# Design review: a nanobody against an Acinetobacter BLUF domain-containing protein

Target sequence: MMFQLCYVSTSASSENEILMDLRDILGEARDFNVQHDITGVLYFADKYFFQCLEGDEDAIKILYEKLKNDKRHYELRNFQPKTIQTAHFSKWAMKYVNRSGDVHDYFKSLGLDGFQPYELKDEEIDHFLVKLYELNADQV

Starting nanobody, numbered sequentially along the chain: QVQLVESGGGLVQAGGSLRLSCAASGSIFSNADVGWYRQAPGKQRELVAAITSDGSADYADSVKGRFTLSRDNAKNTVYLQMNSLKPEDTAVYYCNVIANHEYWGQGTQVTVSS

This is the structural model for those sequences.
């Protein structure tokens, strides 16, 4: 049995710093997640983060407390945590996805004007995770 | 898998210029963020410059105004133009691509003599 925690947040980085900060965030997340058998996905667009973390409950709760104290983002709001049988993102310590037309279209199908993760409802999370899983930025 | 090949390094006198290239297998650059890192002997690797898929670029303070990052998606290549080089710029320079996974090149040596 695995724990799944999804949350949204807002980037605190200035426009001139966001690319450097994002690369630091991703490196730190991937390193930590490999060491603790955590997998997940990070989506970033329009100053907003959406993240899904999957793995051991105690490890994820410890990580989430560190994320709450990370000054590179703010206004963290988590969705209802779940117990799941298998990870959606088992291939990645952290799958990274930036701005995608498919995500934009998904939010429009929900009646929202593009990526507005604070407006997602708990029942919409599973479909969004499927969309994020299906995206492939690693072209051969 | 994605393969990254850096080129354009070498020996140059202070005040000179070099142009580094990073070429990728496939068309990964059209949807990926690309960065250049450098590592001098005995130092930690540091991010020097980064460019998004839409062409927005940021630079470390130590290279602003001297280095320019550009992208040629038709050639699947990213360039780092390094002007007004200083001995402190001596390092191995690495190309890095962030997509769903992260990819690194093997590096190219830049040596700036005084």
């Amino acid at each position: 049995m695995m724990f799944q925690l999804c949350y949204v947040s807002t980037s605190a980085s200035s426009e001139n710093e966001i690319l450097m900060d994002l690369r630091d965030i991703l490196g730190e997340a991937r390193d930590f997640n490999v060491q603790h058998d955590i997998t997940g996905v990070l989506y970033f667009a329009d100053k907003y983060f959406f993240q899904c973390l999957e793995g051991d409950e105690d490890a994820i709760k410890i990580l989430y407390e560190k994320l709450k104290n990370d000054k590179r983002h703010y206004e963290l709001r988590n969705f209802q945590p779940k117990t799941i049988q298998t990870a959606h993102f088992s291939k990645w310590a952290m799958k990274y996805v930036n701005r995608s037309g498919d995500v934009h279209d998904y939010f429009k199908s929900l009646g929202l004007d593009g990526f507005q993760p604070y407006e997602l409802k708990d029942e919409e999370i599973d479909h969004f995770l499927v969309k994020l899983y299906e995206l492939n930025a690693d072209q051969v | 898998q994605v393969q990254l090949v850096e080129s354009g390094g070498g020996l140059v006198q202070a005040g000179g210029s070099l142009r580094l290239s990073c070429a990728a297998s496939g068309s990964i650059f059209s949807n990926a963020d690309v960065g250049w890192y450098r590592q001098a002997p005995g130092k930690q690797r540091e991010l020097v410059a980064a460019i998004t898929s839409d062409g927005s670029a940021d630079y470390a303070d130590s290279v602003k105004g001297r280095f320019t990052l550009s992208r040629d998606n038709a050639k699947n290549t990213v360039y780092l133009q390094m002007n007004s080089l200083k001995p402190e710029d001596t390092a191995v320079y690495y190309c890095n691509v962030i997509a769903n996974h992260e990819y690194w090149g093997q590096g190219t040596q830049v040596t700036v003599s005084s």

All structures and binding effects here are predictions from modelled interfaces, not measurements.

## CDR1, CDR2 and the target's E15–M20 stretch

In round 1, the I28V+D58N variant is predicted to bind about as tightly as the parent (the best design so far), which is retained. Binder D58 rests against target N16 and L19; N58 also reaches M20 and hydrogen-bonds to the backbone of E15, I18 and L19. The shorter binder V28 loses I28's contact with target D138, so a gain and a loss may cancel.

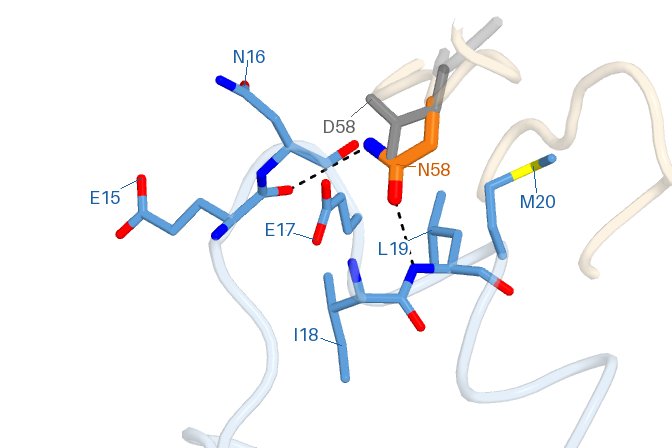
D58N beside target E15–M20, with the old side chain gray, the new one orange and target residues blue. The close-ups each come from a single predicted structure, whose polar contacts are dashed; the discussion ignores those that don't recur across predictions.

Round 2's S27N+Y59R produces looser predicted binding than the parent. Binder S27 only grazes target Q139 and V140, as binder Y59 does target M20. The variant cannot be placed reliably, and these marginal contacts do not explain the decline.

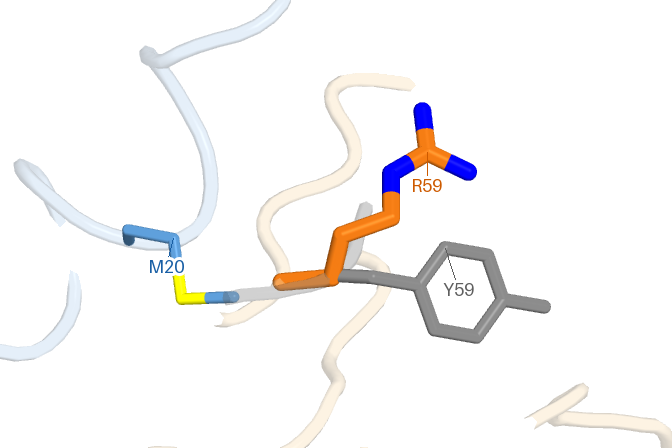
Y59R near target M20, with the variant laid onto the parent's pose.

In round 3, predicted binding by Y59S+A99G trails that of the parent. Binder Y59 lies at the fringe of target M20, and binder A99 sits against target A137. No dependable pose emerges. Glycine may loosen CDR3, although replacing Y59, common to this round and the last, could also matter.

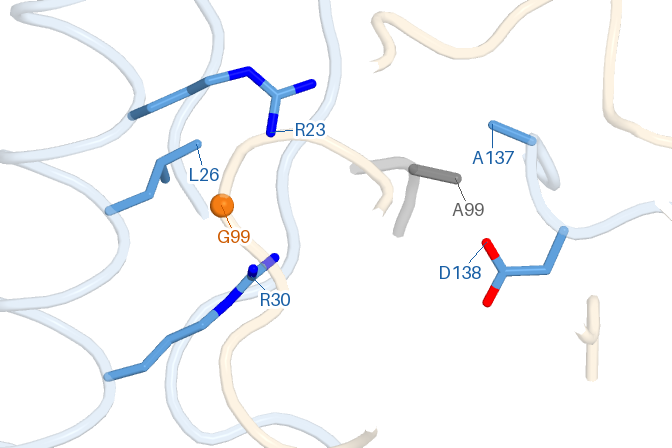
A99G overlaid on the parent's pose, near target R30, A137 and D138.

## Around target K95 and the C-terminal tail

Round 4's D58N+N100D is favorable for predicted binding and becomes the parent. Binder N58 gains hydrogen bonds to the backbone of target E15 and L19. Binder D100 gives up N100's bonds to target R30, Y96, A137 and D138, instead lying against W92 and K95 and bonding to W92 through its backbone. The backbone of binder A99 takes over the bonds to target R30 and Y96. An acid may suit the nearby lysine, but neither change is tested alone.

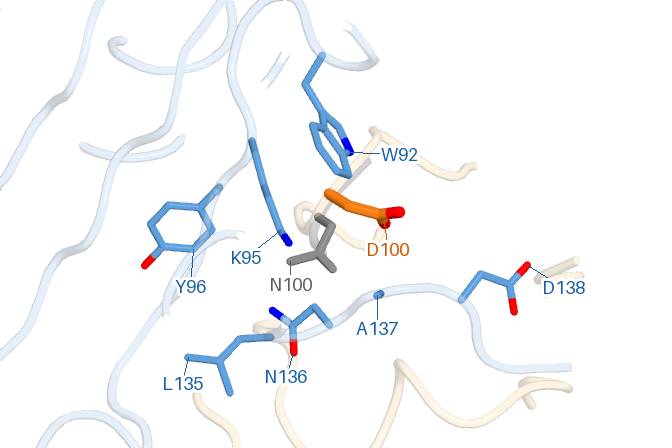
N100D among target W92, K95, Y96, A137 and D138.

In round 5, the F29R variant is predicted to bind more tightly than the parent and is carried forward. Binder F29, in CDR1, has no lasting contact. R29 lies along target A137, Q139 and V140 and forms backbone-to-backbone hydrogen bonds with A137 and Q139. The benefit may therefore come from how the loop meets the tail, more than from charge.

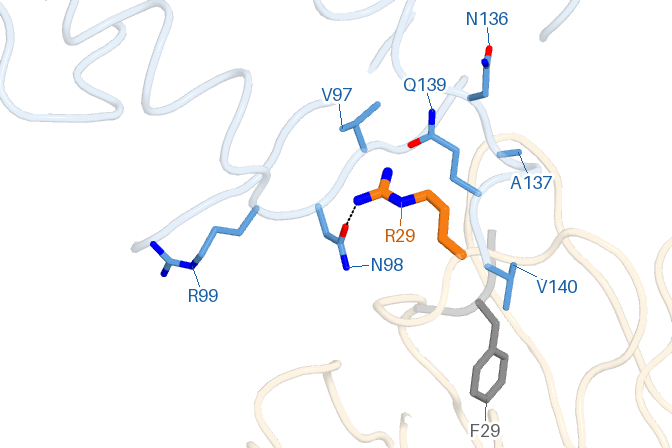
F29R beside target A137, Q139 and V140.

## CDR3, the target helix and W92

Round 6's N96D+A99Y produces much looser predicted binding than the parent. Binder N96 hydrogen-bonds to target R23, and the backbone of binder A99 to target R30 and Y96. The variant has no trustworthy pose. Tyrosine may be too bulky where the backbone approaches so closely, or aspartate may upset the bonding to R23 despite its complementary charge.

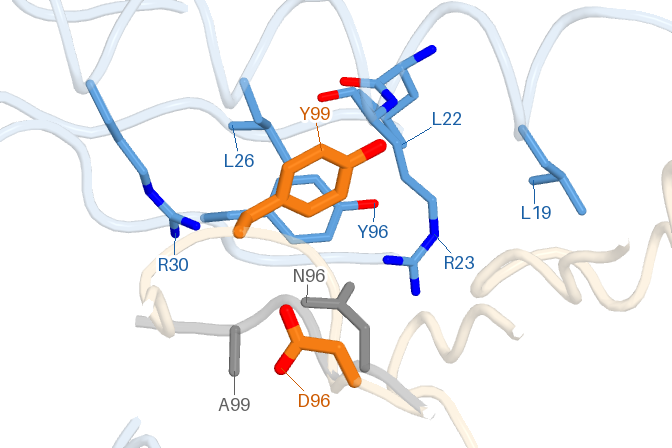
N96D+A99Y overlaid on the parent's pose, near target R23, L26, R30 and Y96.

In round 7, predicted binding by A50Y+H101W falls far behind that of the parent. Binder A50, in CDR2, lightly brushes target L19, M20 and R23, while binder H101 leans on target W92. Both changes add bulk, so crowding is plausible, but the variant's placement is too uncertain to show it.

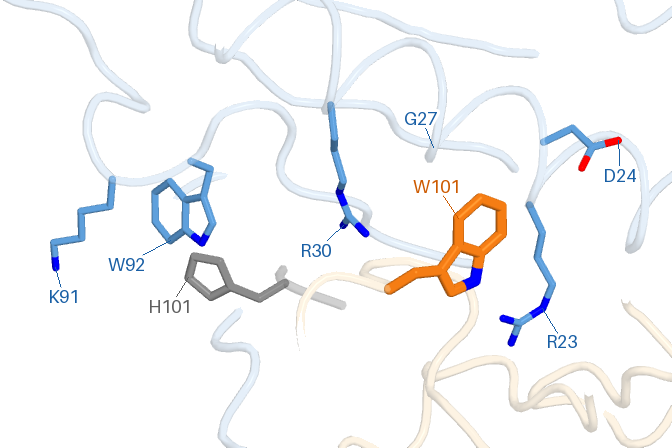
H101W overlaid on the parent's pose, near target R30, K91 and W92.

## CDR2 at target L19

Round 8's T52S+S56L is favorable for predicted binding, and both changes join the parent. Binder S52 keeps T52's contact with target L19, while binder L56 packs against that leucine, which S56 hardly reaches. Added hydrophobic contact is a likely reason, though the two changes are not separated.

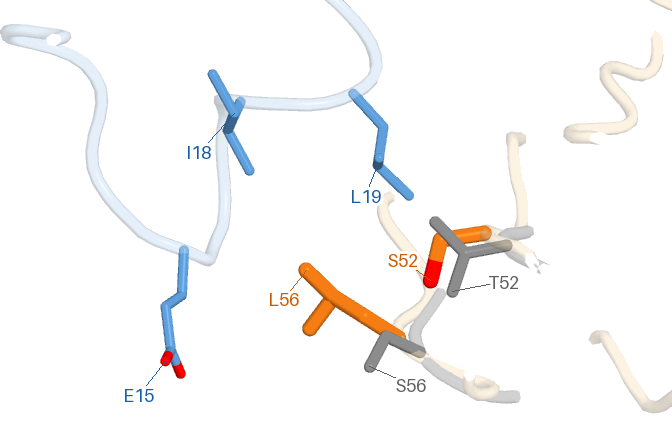
T52S+S56L beside target E15, I18 and L19.

## Contacts at target V140 and K95

In round 9, the N31E+D100Q variant is predicted to bind less tightly than the parent. Binder E31 loses N31's contact with target V140. Binder Q100 stays against target W92 and K95 but leaves A137. It also removes the like-charge pairing of binder D100 with target D138, yet any relief appears outweighed, perhaps by the lost tail contacts.

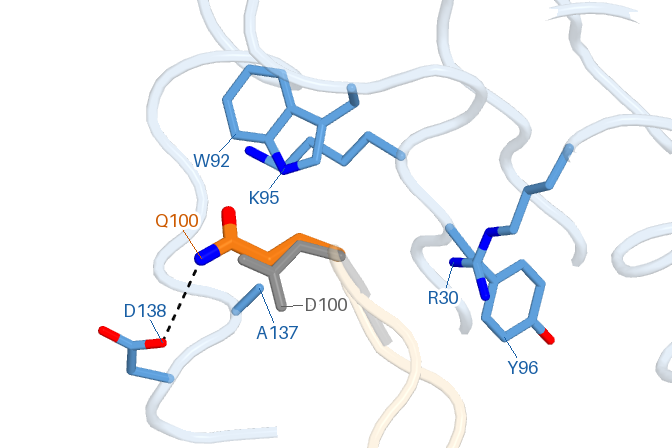
D100Q among target W92, K95, A137 and D138.

## The surface from target E15 to Y96

Round 10's R29L+N58I produces much looser predicted binding than the parent. Binder L29 loses R29's contact with target Q139. Binder I58 touches only target L19, and its side chain cannot make N58's hydrogen bonds to the backbone of E15, I18 and L19. The nanobody also shifts, separating its D33 from target R23 and N98, and its L56 from L19. Either change could be responsible.

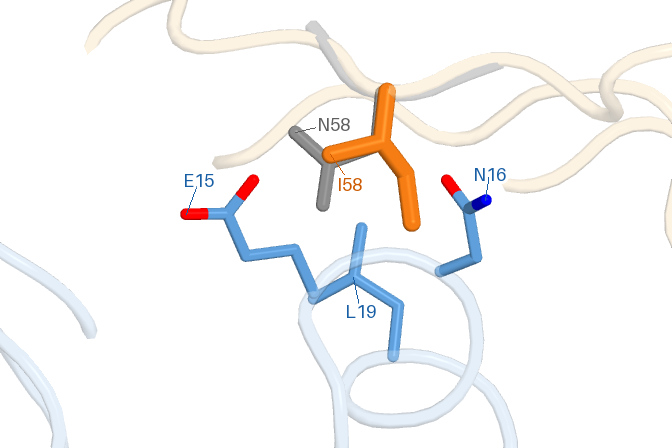
N58I near target E15, N16 and L19, with the parent laid onto the new pose.

In round 11, predicted binding by N58L+I98V trails the parent's by a wide margin. Leucine removes the binder amide that bonds to the target backbone. Valine shortens binder I98, which nestles among target L22, R23, L26 and Y96. Both losses may count, but there is no reliable pose to check.

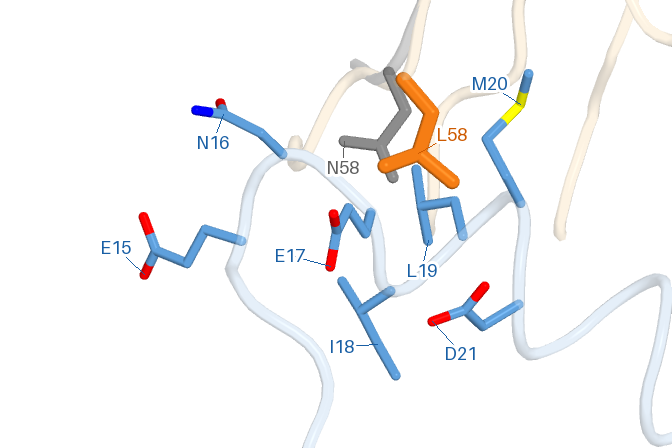
N58L overlaid on the parent's pose, beside target E15–D21.

Round 12's D33L+S53Y is strongly unfavorable for predicted binding. Binder D33 hydrogen-bonds to target Y96 and N98 and, through its backbone, to R23; L33 merely rests on L22 and Y96. Binder S53 skims target N98 and V140, whereas Y53 finds no stable partner. New contacts elsewhere, including binder Y37 with target R23, apparently cannot replace the lost polar network.

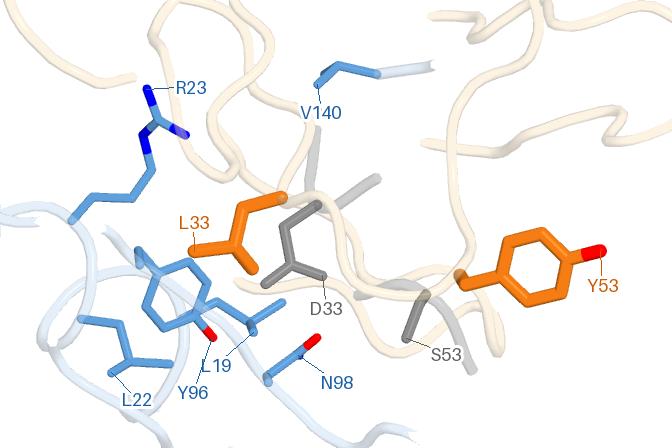
D33L+S53Y near target L22, R23, Y96, N98 and V140.

In round 13, the N58T variant is predicted to bind less tightly than the parent. Binder T58 keeps contact with target L19 but loses the backbone bonds and broader packing across E15–M20. A new salt bridge between binder D54 and target R99 does not make up the difference. This single change suggests that polarity alone is insufficient and that asparagine's reach and geometry matter.

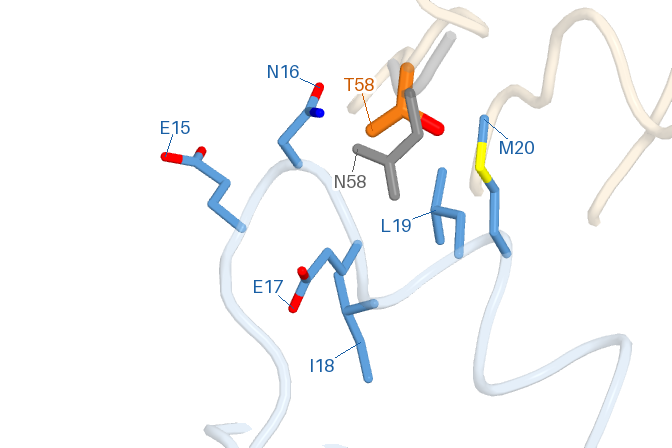
N58T beside target E15–M20.

## Target W92 and the helix arginines

Round 14's H101Y produces predicted binding roughly equivalent to the parent's and is not adopted. Either binder ring lies against target W92, while binder D100 trades target A137 for N136. The site seems to accept both rings without preference.

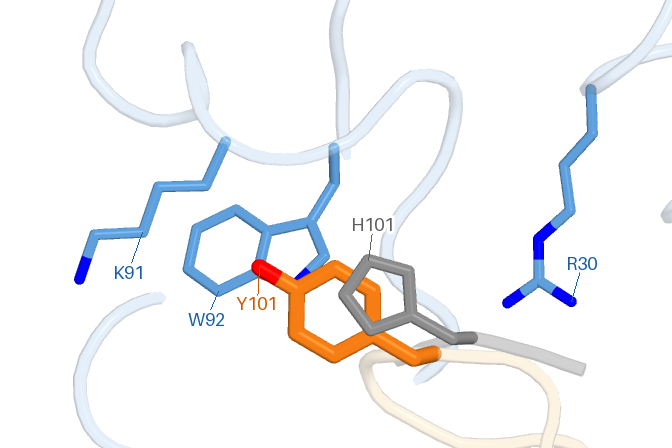
H101Y near target R30, K91 and W92.

In round 15, predicted binding by D33Y+E102D falls far short of the parent's. Binder Y33 contacts target L19 and L22 and bonds to the L19 backbone, abandoning D33's bonds to R23, Y96 and N98. Binder D102 forms salt bridges with target R23 and R30, where E102 only skirts R30. As in round 12, losing D33's network probably outweighs the gains, though that change is not isolated.

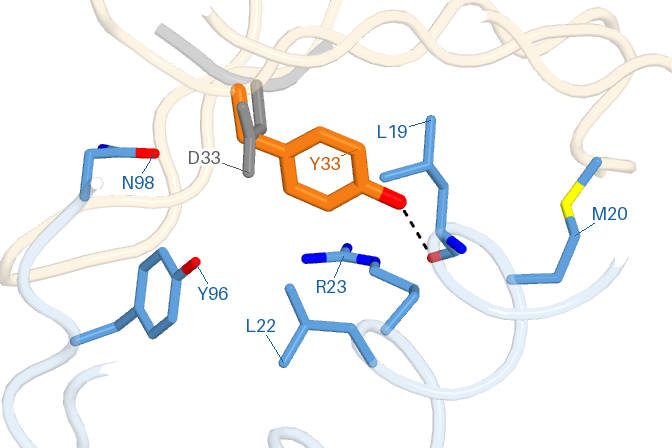
D33Y among target L19, L22, R23, Y96 and N98.

## The whole interface

The best design carries F29R+T52S+S56L+D58N+N100D. It is predicted to bind far better than the start, with moderate confidence in the modelled interface.

Final sequence: QVQLVESGGGLVQAGGSLRLSCAASGSIRSNADVGWYRQAPGKQRELVAAISSDGLANYADSVKGRFTLSRDNAKNTVYLQMNSLKPEDTAVYYCNVIADHEYWGQGTQVTVSS

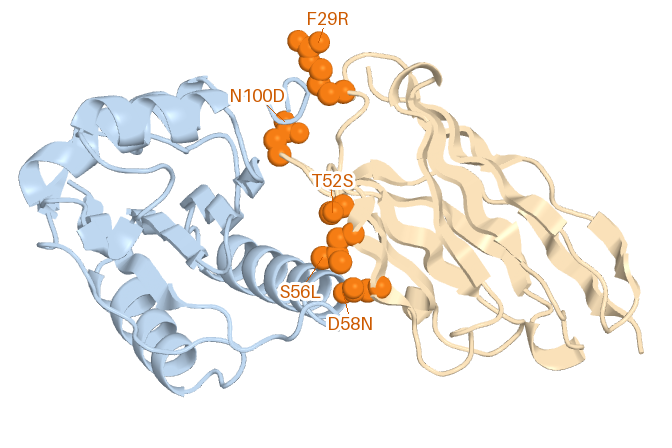
The final complex, with the target pale blue, the binder pale orange and side chains that differ from the start as orange spheres.

The predictions favor a binder that surrounds target L19 and hydrogen-bonds to the nearby backbone. Asparagine at binder position 58 supplies the bonds, while L56 and the small A50 and S52 supply packing. Centrally, the favored designs keep binder D33 and N96 as polar partners in the target's R23, Y96 and N98 region, with binder L47 and I98 packed against the helix. Toward the target's tail, K95 and W92, they favor binder R29, a small A99, D100, and histidine or tyrosine at 101.

Single changes support R29, N58 and the tolerance at 101; the rest is inferred from paired changes and contacts. On that weaker evidence, the predictions discourage hydrophobic replacements at binder 33 or 58, large rings at 50 or 99, and replacing Y59. New salt bridges do not rescue predicted binding in the variants that give up the hydrogen bonds of binder D33 or N58.